# Tuning a minibinder against a nitroreductase domain-containing protein

The target is a nitroreductase domain-containing protein from Bacillales.

Target sequence: MTKSFYSAVQSRRSIYGINDEKIISDERIHDVVSLVIKHTPTAFNSQTGRVVVLIGDQHKKFWKLVFESVKQGLAEEKIQSTQSRFQGFAGGYGTVLFFEDYSVVEAFQEKFASVEDHFPVWSHQASGMLQYIVWTALEQEGFGASLQHFYPELSEEVKESWGIQEQWKLIAQLPFGNPISSPKEKLIEPVEHRVVIVK

Starting binder: GIKVEELAGEDDNDNILDLKFTSDKGNVLLAQLFLDDDGKFIAEEGAIKLFLEKDGKDTAYKLPEKIKTTDVDDVIEELVKLFESLQ

Predicted starting complex, target first:
């Protein structure tokens, strides 16, 4: 079911309760993500975003790697709850990994030295737009998802098998699946102090 | 009475507690409480945001005095009393 743009904006929520029930084909997931990345703007049309969609065993493998990475710095009383959280993500259908290709970012910094300090910032701004639009588009397909920020060490073997190049920086992850929970009402600040029109 | 319910945040952060207080008159107080890692209220200036919905208006509300307790249930009781006084 396709929602209007404004309905999609209003309805997008962080959904943590997900399972691996198939909602749409893997080909449709690829088409949706491809459509979004093609039309998400980037400063200087630099097109720095790179996306890997992990499904099935590779998706579950990612969350095992995250848990092992985080576990080493974790207070003992938080281990079980943290493991359950990552098992929850792994129980979903897949995970979208968002990277920025720093070979491109650095090439633009060299070419346009007067604004070189802006390119890393613009790269992250572009990734933020891509992440939000992919998230919202997957919700329109019937998925639940939540945005995550974990940075496990990935071996050279894993990077090769997932098509990740050395210069790609991992920015965020979007675990997604069939929603099995509904979000509670969200606290929203009044808009009067957040949006001002000046004439 | 005053109905108190927990609202969702945008993430699963344990350091934020979002609450909605609703009166019998239909007025609403929204509260965002900042918690430490032990789940205690951070009893410092700026550790709570309040928004009052009354008479068709929806405005930020500034506490007249800082809340001194770190016990979340005590904070909630103080907010209930404050909200009752604003009816």
């Amino acid at each position: 079911m396709t929602k209007s743009f404004y309905s999609a904006v209003q309805s997008r929520r962080s959904i943590y309760g997900i399972n691996d029930e198939k909602i749409i084909s893997d080909e449709r997931i690829h088409d949706v993500v491809s459509l979004v990345i093609k039309h998400t703007p980037t400063a200087f049309n630099s097109q720095t975003g790179r996306v890997v969609v992990l499904i099935g065993d590779q998706h579950k493998k990612f969350w095992k790697l995250v848990f092992e990475s985080v576990k080493q710095g974790l207070a003992e009383e938080k281990i079980q709850s943290t493991q359950s959280r990552f098992q929850g993500f792994a129980g979903g259908y897949g995970t979208v990994l968002f990277f920025e290709d720093y070979s491109v970012v650095e090439a633009f910094q060299e070419k346009f030295a007067s604004v070189e300090d802006h390119f890393p910032v613009w790269s992250h701004q572009a990734s933020g737009m891509l992440q939000y639009i992919v998230w919202t588009a997957l919700e329109q397909e019937g998925f639940g998802a939540s945005l995550q920020h974990f940075y496990p060490e990935l071996s050279e073997e894993v990077k090769e098998s997932w098509g990740i190049q050395e210069q790609w920086k991992l920015i965020a992850q979007l675990p997604f699946g069939n929603p099995i929970s509904s979000p509670k009402e969200k606290l929203i600040e009044p808009v009067e102090h957040r949006v001002v029109i000046v004439k | 009475g005053i109905k108190v319910e927990e609202l969702a945040g945008e993430d699963d952060n344990d350091n934020i507690l979002d609450l909605k207080f609703t009166s019998d008159k239909g007025n609403v107080l929204l509260a965002q409480l900042f918690l430490d890692d032990d789940g205690k209220f951070i009893a410092e200036e700026g550790a709570i945001k309040l928004f009052l919905e009354k008479d068709g208006k929806d405005t930020a509300y500034k506490l007249p005095e800082k809340i001194k307790t770190t016990d979340v249930d005590d904070v909630i009781e103080e907010l209930v009393k404050l909200f009752e006084s604003l009816q």

All structures and effects on binding here are a prediction model's estimates, not measurements.

## G9R

In silico, the G9R mutant's affinity declines relative to the parent, here the starting binder. The binder's loop residue Gly9 only grazes target Arg13. The mutant cannot be placed reliably on the target, so contacts do not explain the loss.

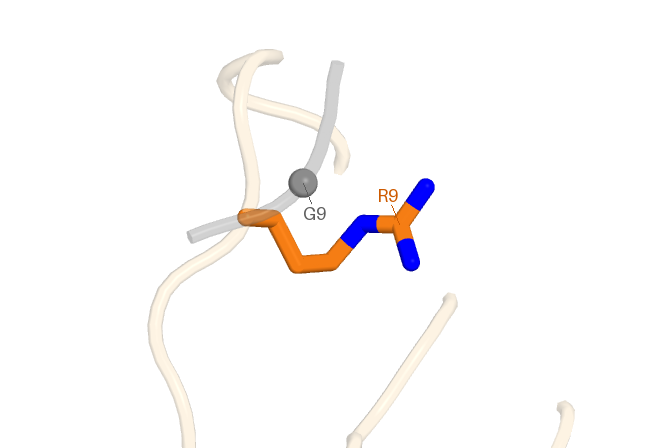
G9R, with the old residue in gray and the new in orange; target residues, blue in close-ups, are too distant to be drawn here. Throughout, dashed lines are the polar contacts of just the one model drawn; the discussion ignores those that don't recur across predictions.

## L30K/D58Y

The predicted binding call for L30K/D58Y is a large gain. On binder strand 3, Lys30 keeps leucine's contact with target Leu187 and adds a salt bridge to target Glu185. On strand 5, Asp58 rests against target Pro190, whereas Tyr58 also covers target Ile188 and hydrogen-bonds to its backbone. A like-charge approach between binder Glu5 and target Glu185 disappears too.

Both new side chains pair a nonpolar body with a polar tip, which plausibly suits this mixed acidic and hydrophobic stretch. The double mutant becomes the parent.

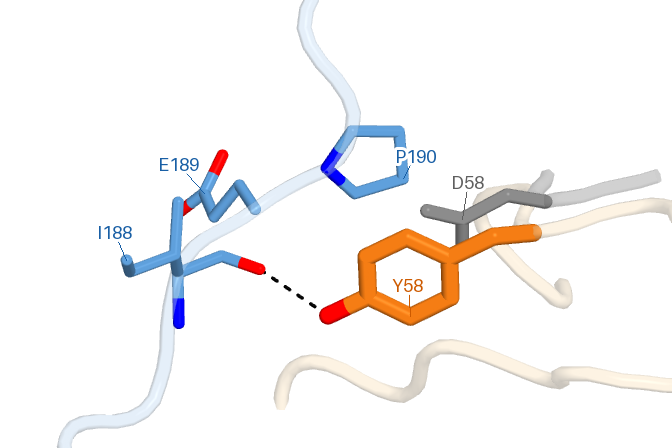
D58Y beside target Ile188, Glu189 and Pro190.

## E6F/K20R

With the parent as the baseline, E6F/K20R sharply lowers predicted affinity. Binder Glu6, on strand 1, hardly reaches target Lys184, while Lys20, on strand 2, lies against target Glu185 in a salt bridge. Arginine preserves that charge, but the mutant has no dependable bound model, leaving the cause open.

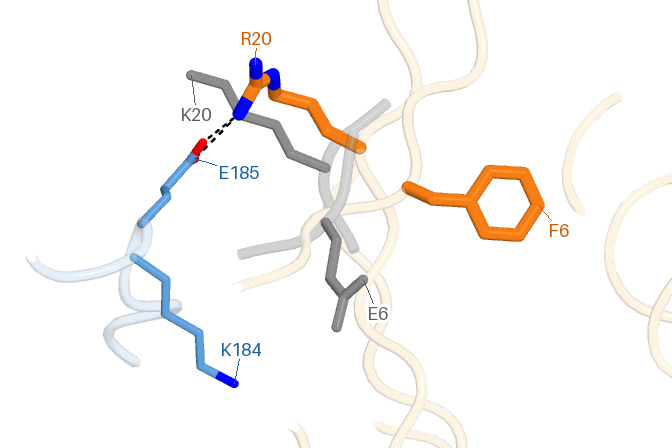
E6F/K20R with target Lys184 and Glu185.

## A8G

The A8G mutant is predicted to engage the target more strongly than the parent does. Removing this binder loop's methyl group gives up packing against target Lys184 but keeps the backbone hydrogen bond with target Glu185. Nearby, binder Glu10 gains a salt bridge to target Arg13 and a hydrogen bond to the backbone of target Ser14. Glycine's flexibility may let the loop seat Glu10 better. A8G is carried forward.

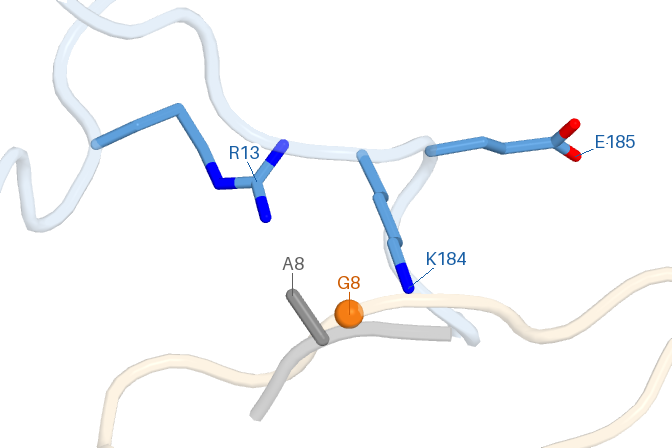
A8G with target Arg13, Lys184 and Glu185.

## G9S/Y58D

G9S/Y58D is flagged for a steep drop in computed affinity. Binder Ser9, like glycine, merely brushes target Arg13. Binder Asp58 keeps target Pro190 but loses both contacts with Ile188. Elsewhere, binder Asp11, Asp12 and Lys20 each lose a contact, with target Tyr16, Arg85 and Glu185 respectively. Losing the ring probably matters, though serine may contribute.

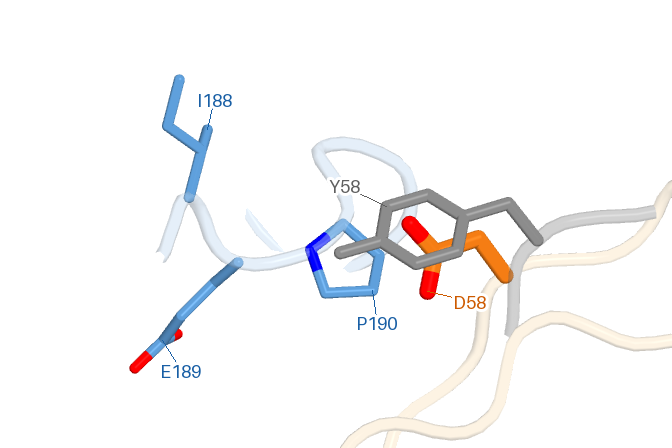
Y58D beside target Ile188, Glu189 and Pro190.

## D12E/F51P

In silico, the affinity of D12E/F51P falls far below the parent's. The binder's loop residue Asp12 packs against target Tyr16, makes a backbone hydrogen bond to it and pairs with target Arg85. Binder Phe51, on strand 4, covers target Leu187, Glu189 and Pro190. No trustworthy complex emerges for the mutant. Proline may disrupt the strand, or the longer glutamate may fit poorly.

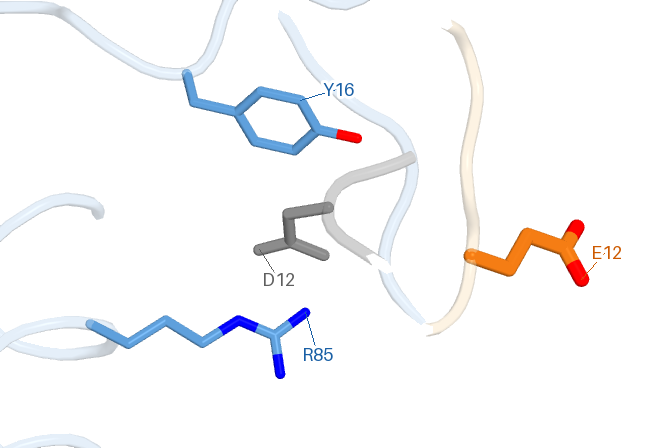
D12E, laid onto the parent's pose, with target Tyr16 and Arg85.

## G9K/Y58N

The modelled binding call for G9K/Y58N is a loss. Binder Lys9 stays at the fringe of target Arg13. Binder Asn58 retains target Pro190 but forfeits the packing and hydrogen bond at Ile188, suggesting that a short amide lacks tyrosine's reach. New packing between binder Leu7 and target Lys186 does not compensate.

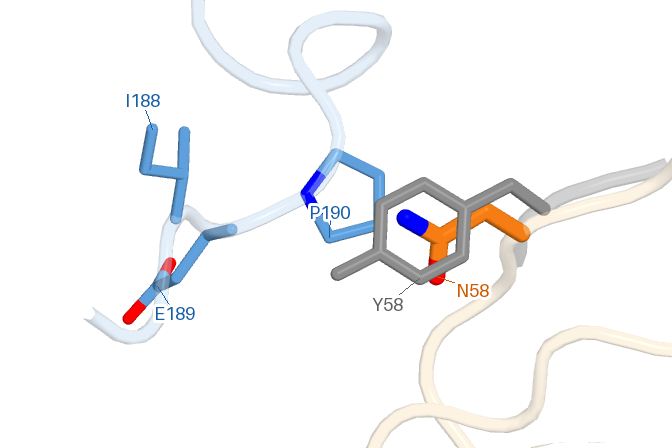
Y58N beside target Ile188, Glu189 and Pro190.

## F51W

Against the parent baseline, F51W lowers predicted affinity. Binder Trp51 still covers target Leu187, Glu189 and Pro190. However, binder Lys49 loses its salt bridge to target Glu189, and binder Glu10 its backbone hydrogen bond to target Tyr16. The larger ring may shift the interface without finding any new partner.

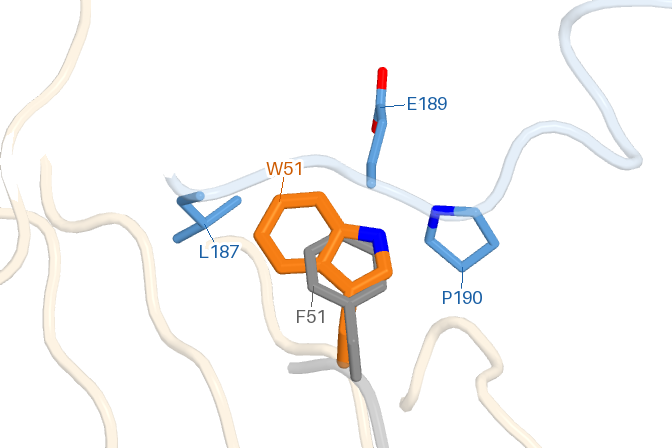
F51W against target Leu187, Glu189 and Pro190.

## K20L/A31M

The K20L/A31M mutant is expected to engage the target far less strongly than the parent does. Binder Leu20 cannot form lysine's salt bridge to target Glu185 and finds no lasting contact. On binder strand 3, Met31 only skims target Leu187, as alanine does.

Binder Gly9 gains a backbone hydrogen bond to target Arg13, but binder Asp11 and Asp12 lose their respective links to target Tyr16 and Arg85. The missing positive charge is a likely cause, though it is not tested alone.

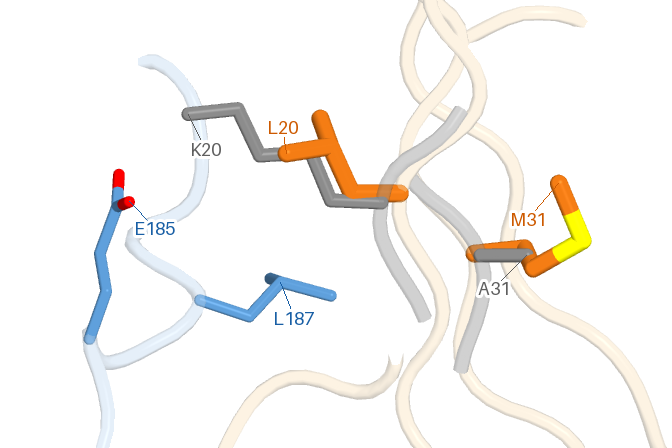
K20L/A31M with target Glu185 and Leu187.

## F51W/Y58G

For F51W/Y58G, the computed affinity flag points sharply down. Binder Trp51 keeps phenylalanine's packing partners, but Gly58 lets go of target Ile188 and scarcely meets target Pro190 and Glu192. Binder Lys30 and Lys49 lose their salt bridges, and Lys20 its packing. The drop exceeds that of F51W alone, suggesting that removing tyrosine adds its own cost.

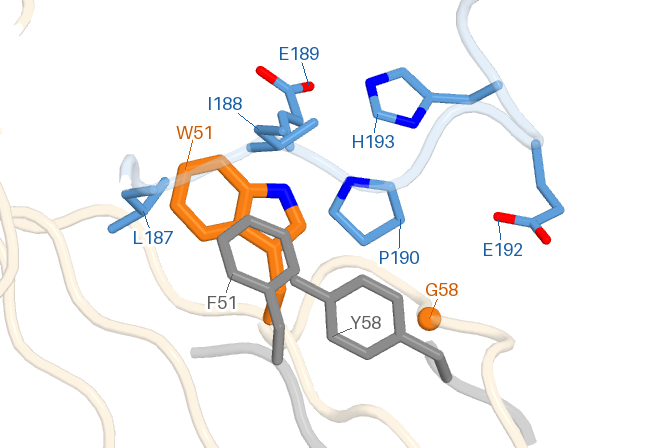
F51W/Y58G with target Leu187, Ile188, Glu189, Pro190, Glu192 and His193.

## Y58S

In silico, the Y58S mutant's affinity declines relative to the parent. Binder Ser58 has a hydroxyl, yet loses the hydrogen bond and packing at target Ile188 and only grazes target Pro190 and Glu192. This single mutation isolates tyrosine's contribution: its ring apparently supplies both a packing surface and the reach to deliver that hydroxyl.

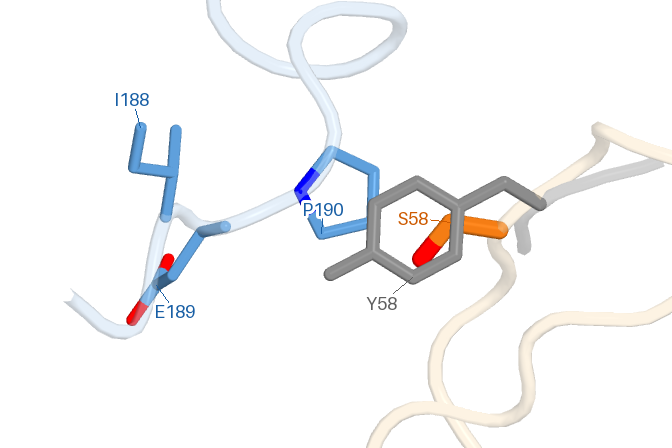
Y58S beside target Ile188, Glu189 and Pro190.

## D12W/Q32F

The predicted call for D12W/Q32F is a loss of binding. Binder Trp12 preserves the contacts with target Tyr16 but replaces the salt bridge to target Arg85 with packing. On binder strand 3, Phe32 stays as marginal to target Leu187 as glutamine. The added aromatic bulk seems a poor exchange for a charge pair.

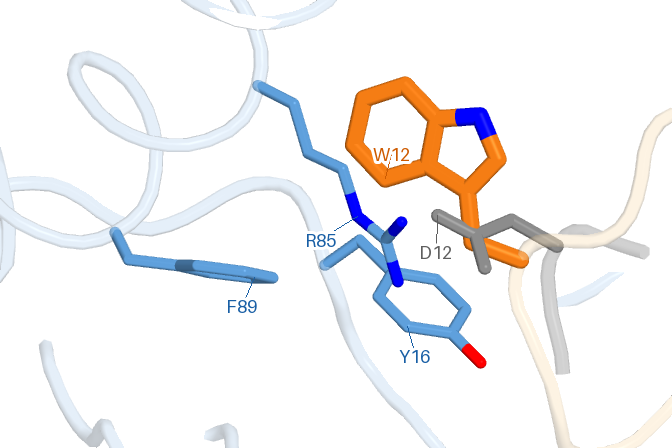
D12W with target Tyr16, Arg85 and Phe89.

## Q32R

Q32R keeps predicted affinity at about the parent's baseline. Binder Gln32 lightly brushes target Leu187. Arg32 also approaches target Glu189, but forms no salt bridge, while binder Asp12 loses its bridge to target Arg85. A nearby opposite charge is apparently not enough, and the parent stays unchanged.

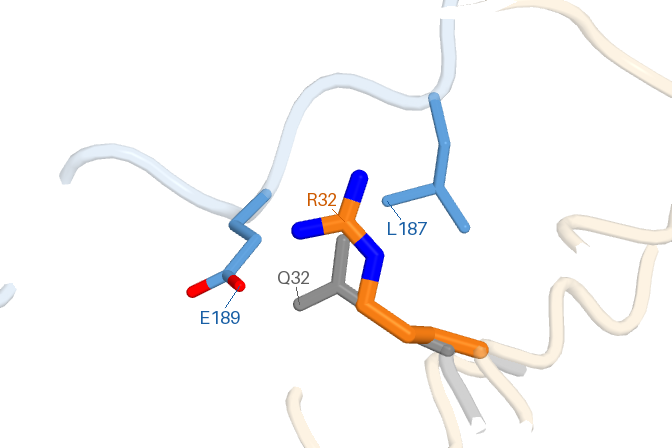
Q32R near target Leu187 and Glu189.

## D11I/Q32R

The D11I/Q32R mutant is modelled as engaging the target more strongly than the parent does. In the binder loop, Ile11 trades aspartate's backbone hydrogen bond to target Tyr16 for hydrophobic packing against target Trp135 and Leu147. Binder Arg32 now forms a salt bridge with target Glu189.

Other contacts rearrange. Binder Asp12 leaves target Tyr16 to hydrogen-bond with target His149, binder Asp14 pairs with target Arg85, and binder Asp37 makes a backbone hydrogen bond to target Lys78. Binder Glu10 loses one hydrogen bond to target Ser14.

Since Q32R alone changes little, Ile11 appears to make the difference, perhaps in cooperation with Arg32. Both mutations enter the parent.

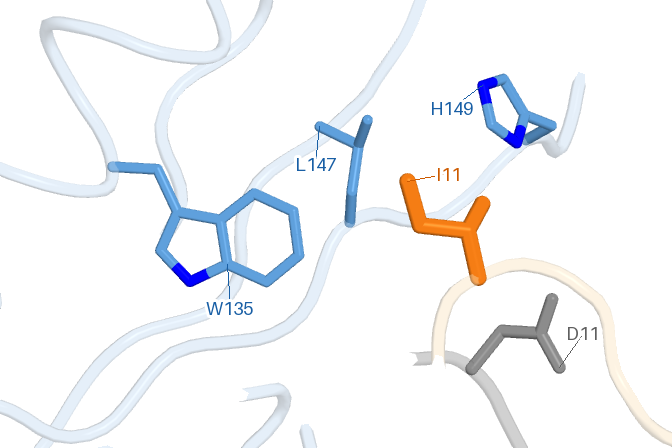
D11I, with the old binder laid onto the new pose, beside target Trp135, Leu147 and His149.

## L7I/E10R

L7I/E10R is flagged for a large fall in predicted affinity. In the binder loop, Ile7 keeps leucine's contacts with target Glu185 and Leu187. Binder Glu10 forms salt bridges with target Arg12, Arg13 and Lys186 and hydrogen bonds with target Ser14 and Tyr16, whereas Arg10 holds no stable contact. Binder Ile11 and Asp12 also lose their partners. Repulsion from this basic cluster is the likeliest explanation, although E10R is not tested alone.

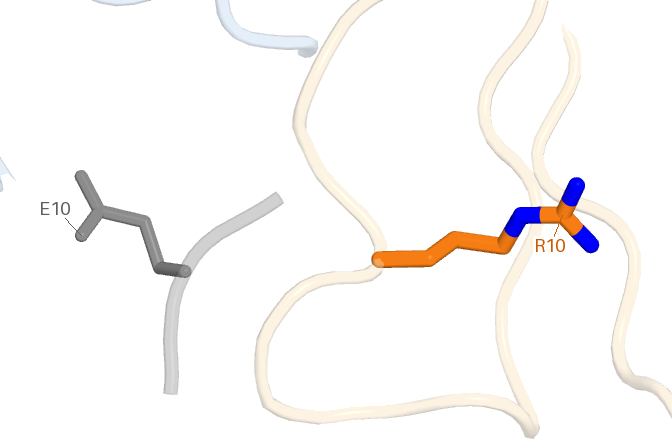
E10R, with the old binder laid onto the new pose and no target residue close enough to draw.

## E6Q/F51Y

In silico, the affinity of E6Q/F51Y drops far below the parent's. Binder Gln6 remains at the edge of target Lys184. Binder Tyr51 keeps phenylalanine's packing and adds a hydrogen bond to target Glu189, but binder Arg32 loses its bridge to that residue, possibly through competition.

Binder Glu10 and Ile11 gain contacts around target Arg13, Ser14 and Tyr16, while binder Asp12 and Asp14 release target His149 and Arg85. Neither mutation can be blamed individually.

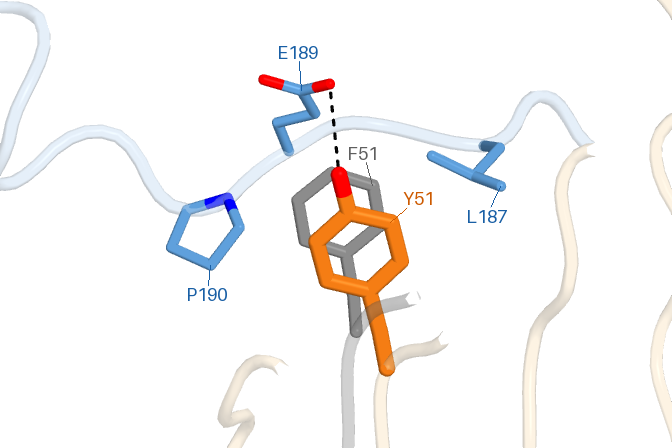
F51Y against target Leu187, Glu189 and Pro190.

## The resulting binder

The best design carries A8G/D11I/L30K/Q32R/D58Y. It is predicted to bind far better than the starting binder, with a confidently modelled interface.

Final sequence: GIKVEELGGEIDNDNILDLKFTSDKGNVLKARLFLDDDGKFIAEEGAIKLFLEKDGKYTAYKLPEKIKTTDVDDVIEELVKLFESLQ

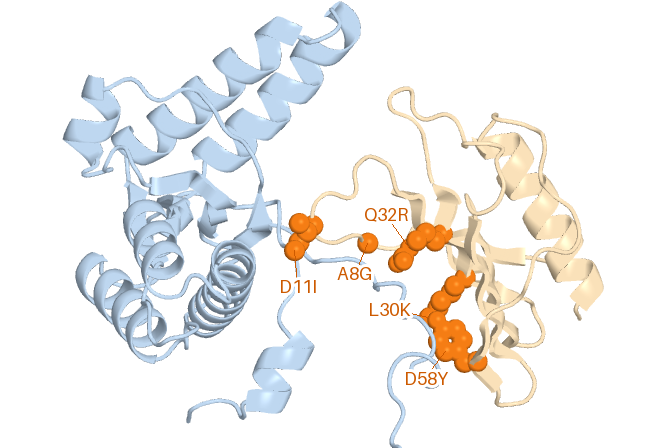
The final complex, with the target in pale blue, the binder in pale orange and side chains that differ from the start as orange spheres.

## What this target wants

Along the target stretch from Glu185 to Pro190, the predictions favor nonpolar packing bordered by positive charges. Binder Lys20 and Lys30 pair with target Glu185, and binder Arg32 and Lys49 with target Glu189. Binder Leu7 and Phe51 cover target Leu187, while binder Tyr58 spans target Ile188 to Pro190.

In the binder loop, they favor glycine at 8 and 9, glutamate at 10 for the target's basic cluster, and hydrophobic isoleucine at 11 for target Trp135 and Leu147. Binder aspartates at 12 and 14 meet target His149 and Arg85.

The predictions argue most directly against arginine at binder position 9, tryptophan at 51 and a small side chain at 58. Paired mutations also caution against reversing the charge at 10, replacing Asp12 or Lys20, and putting proline or tyrosine at 51.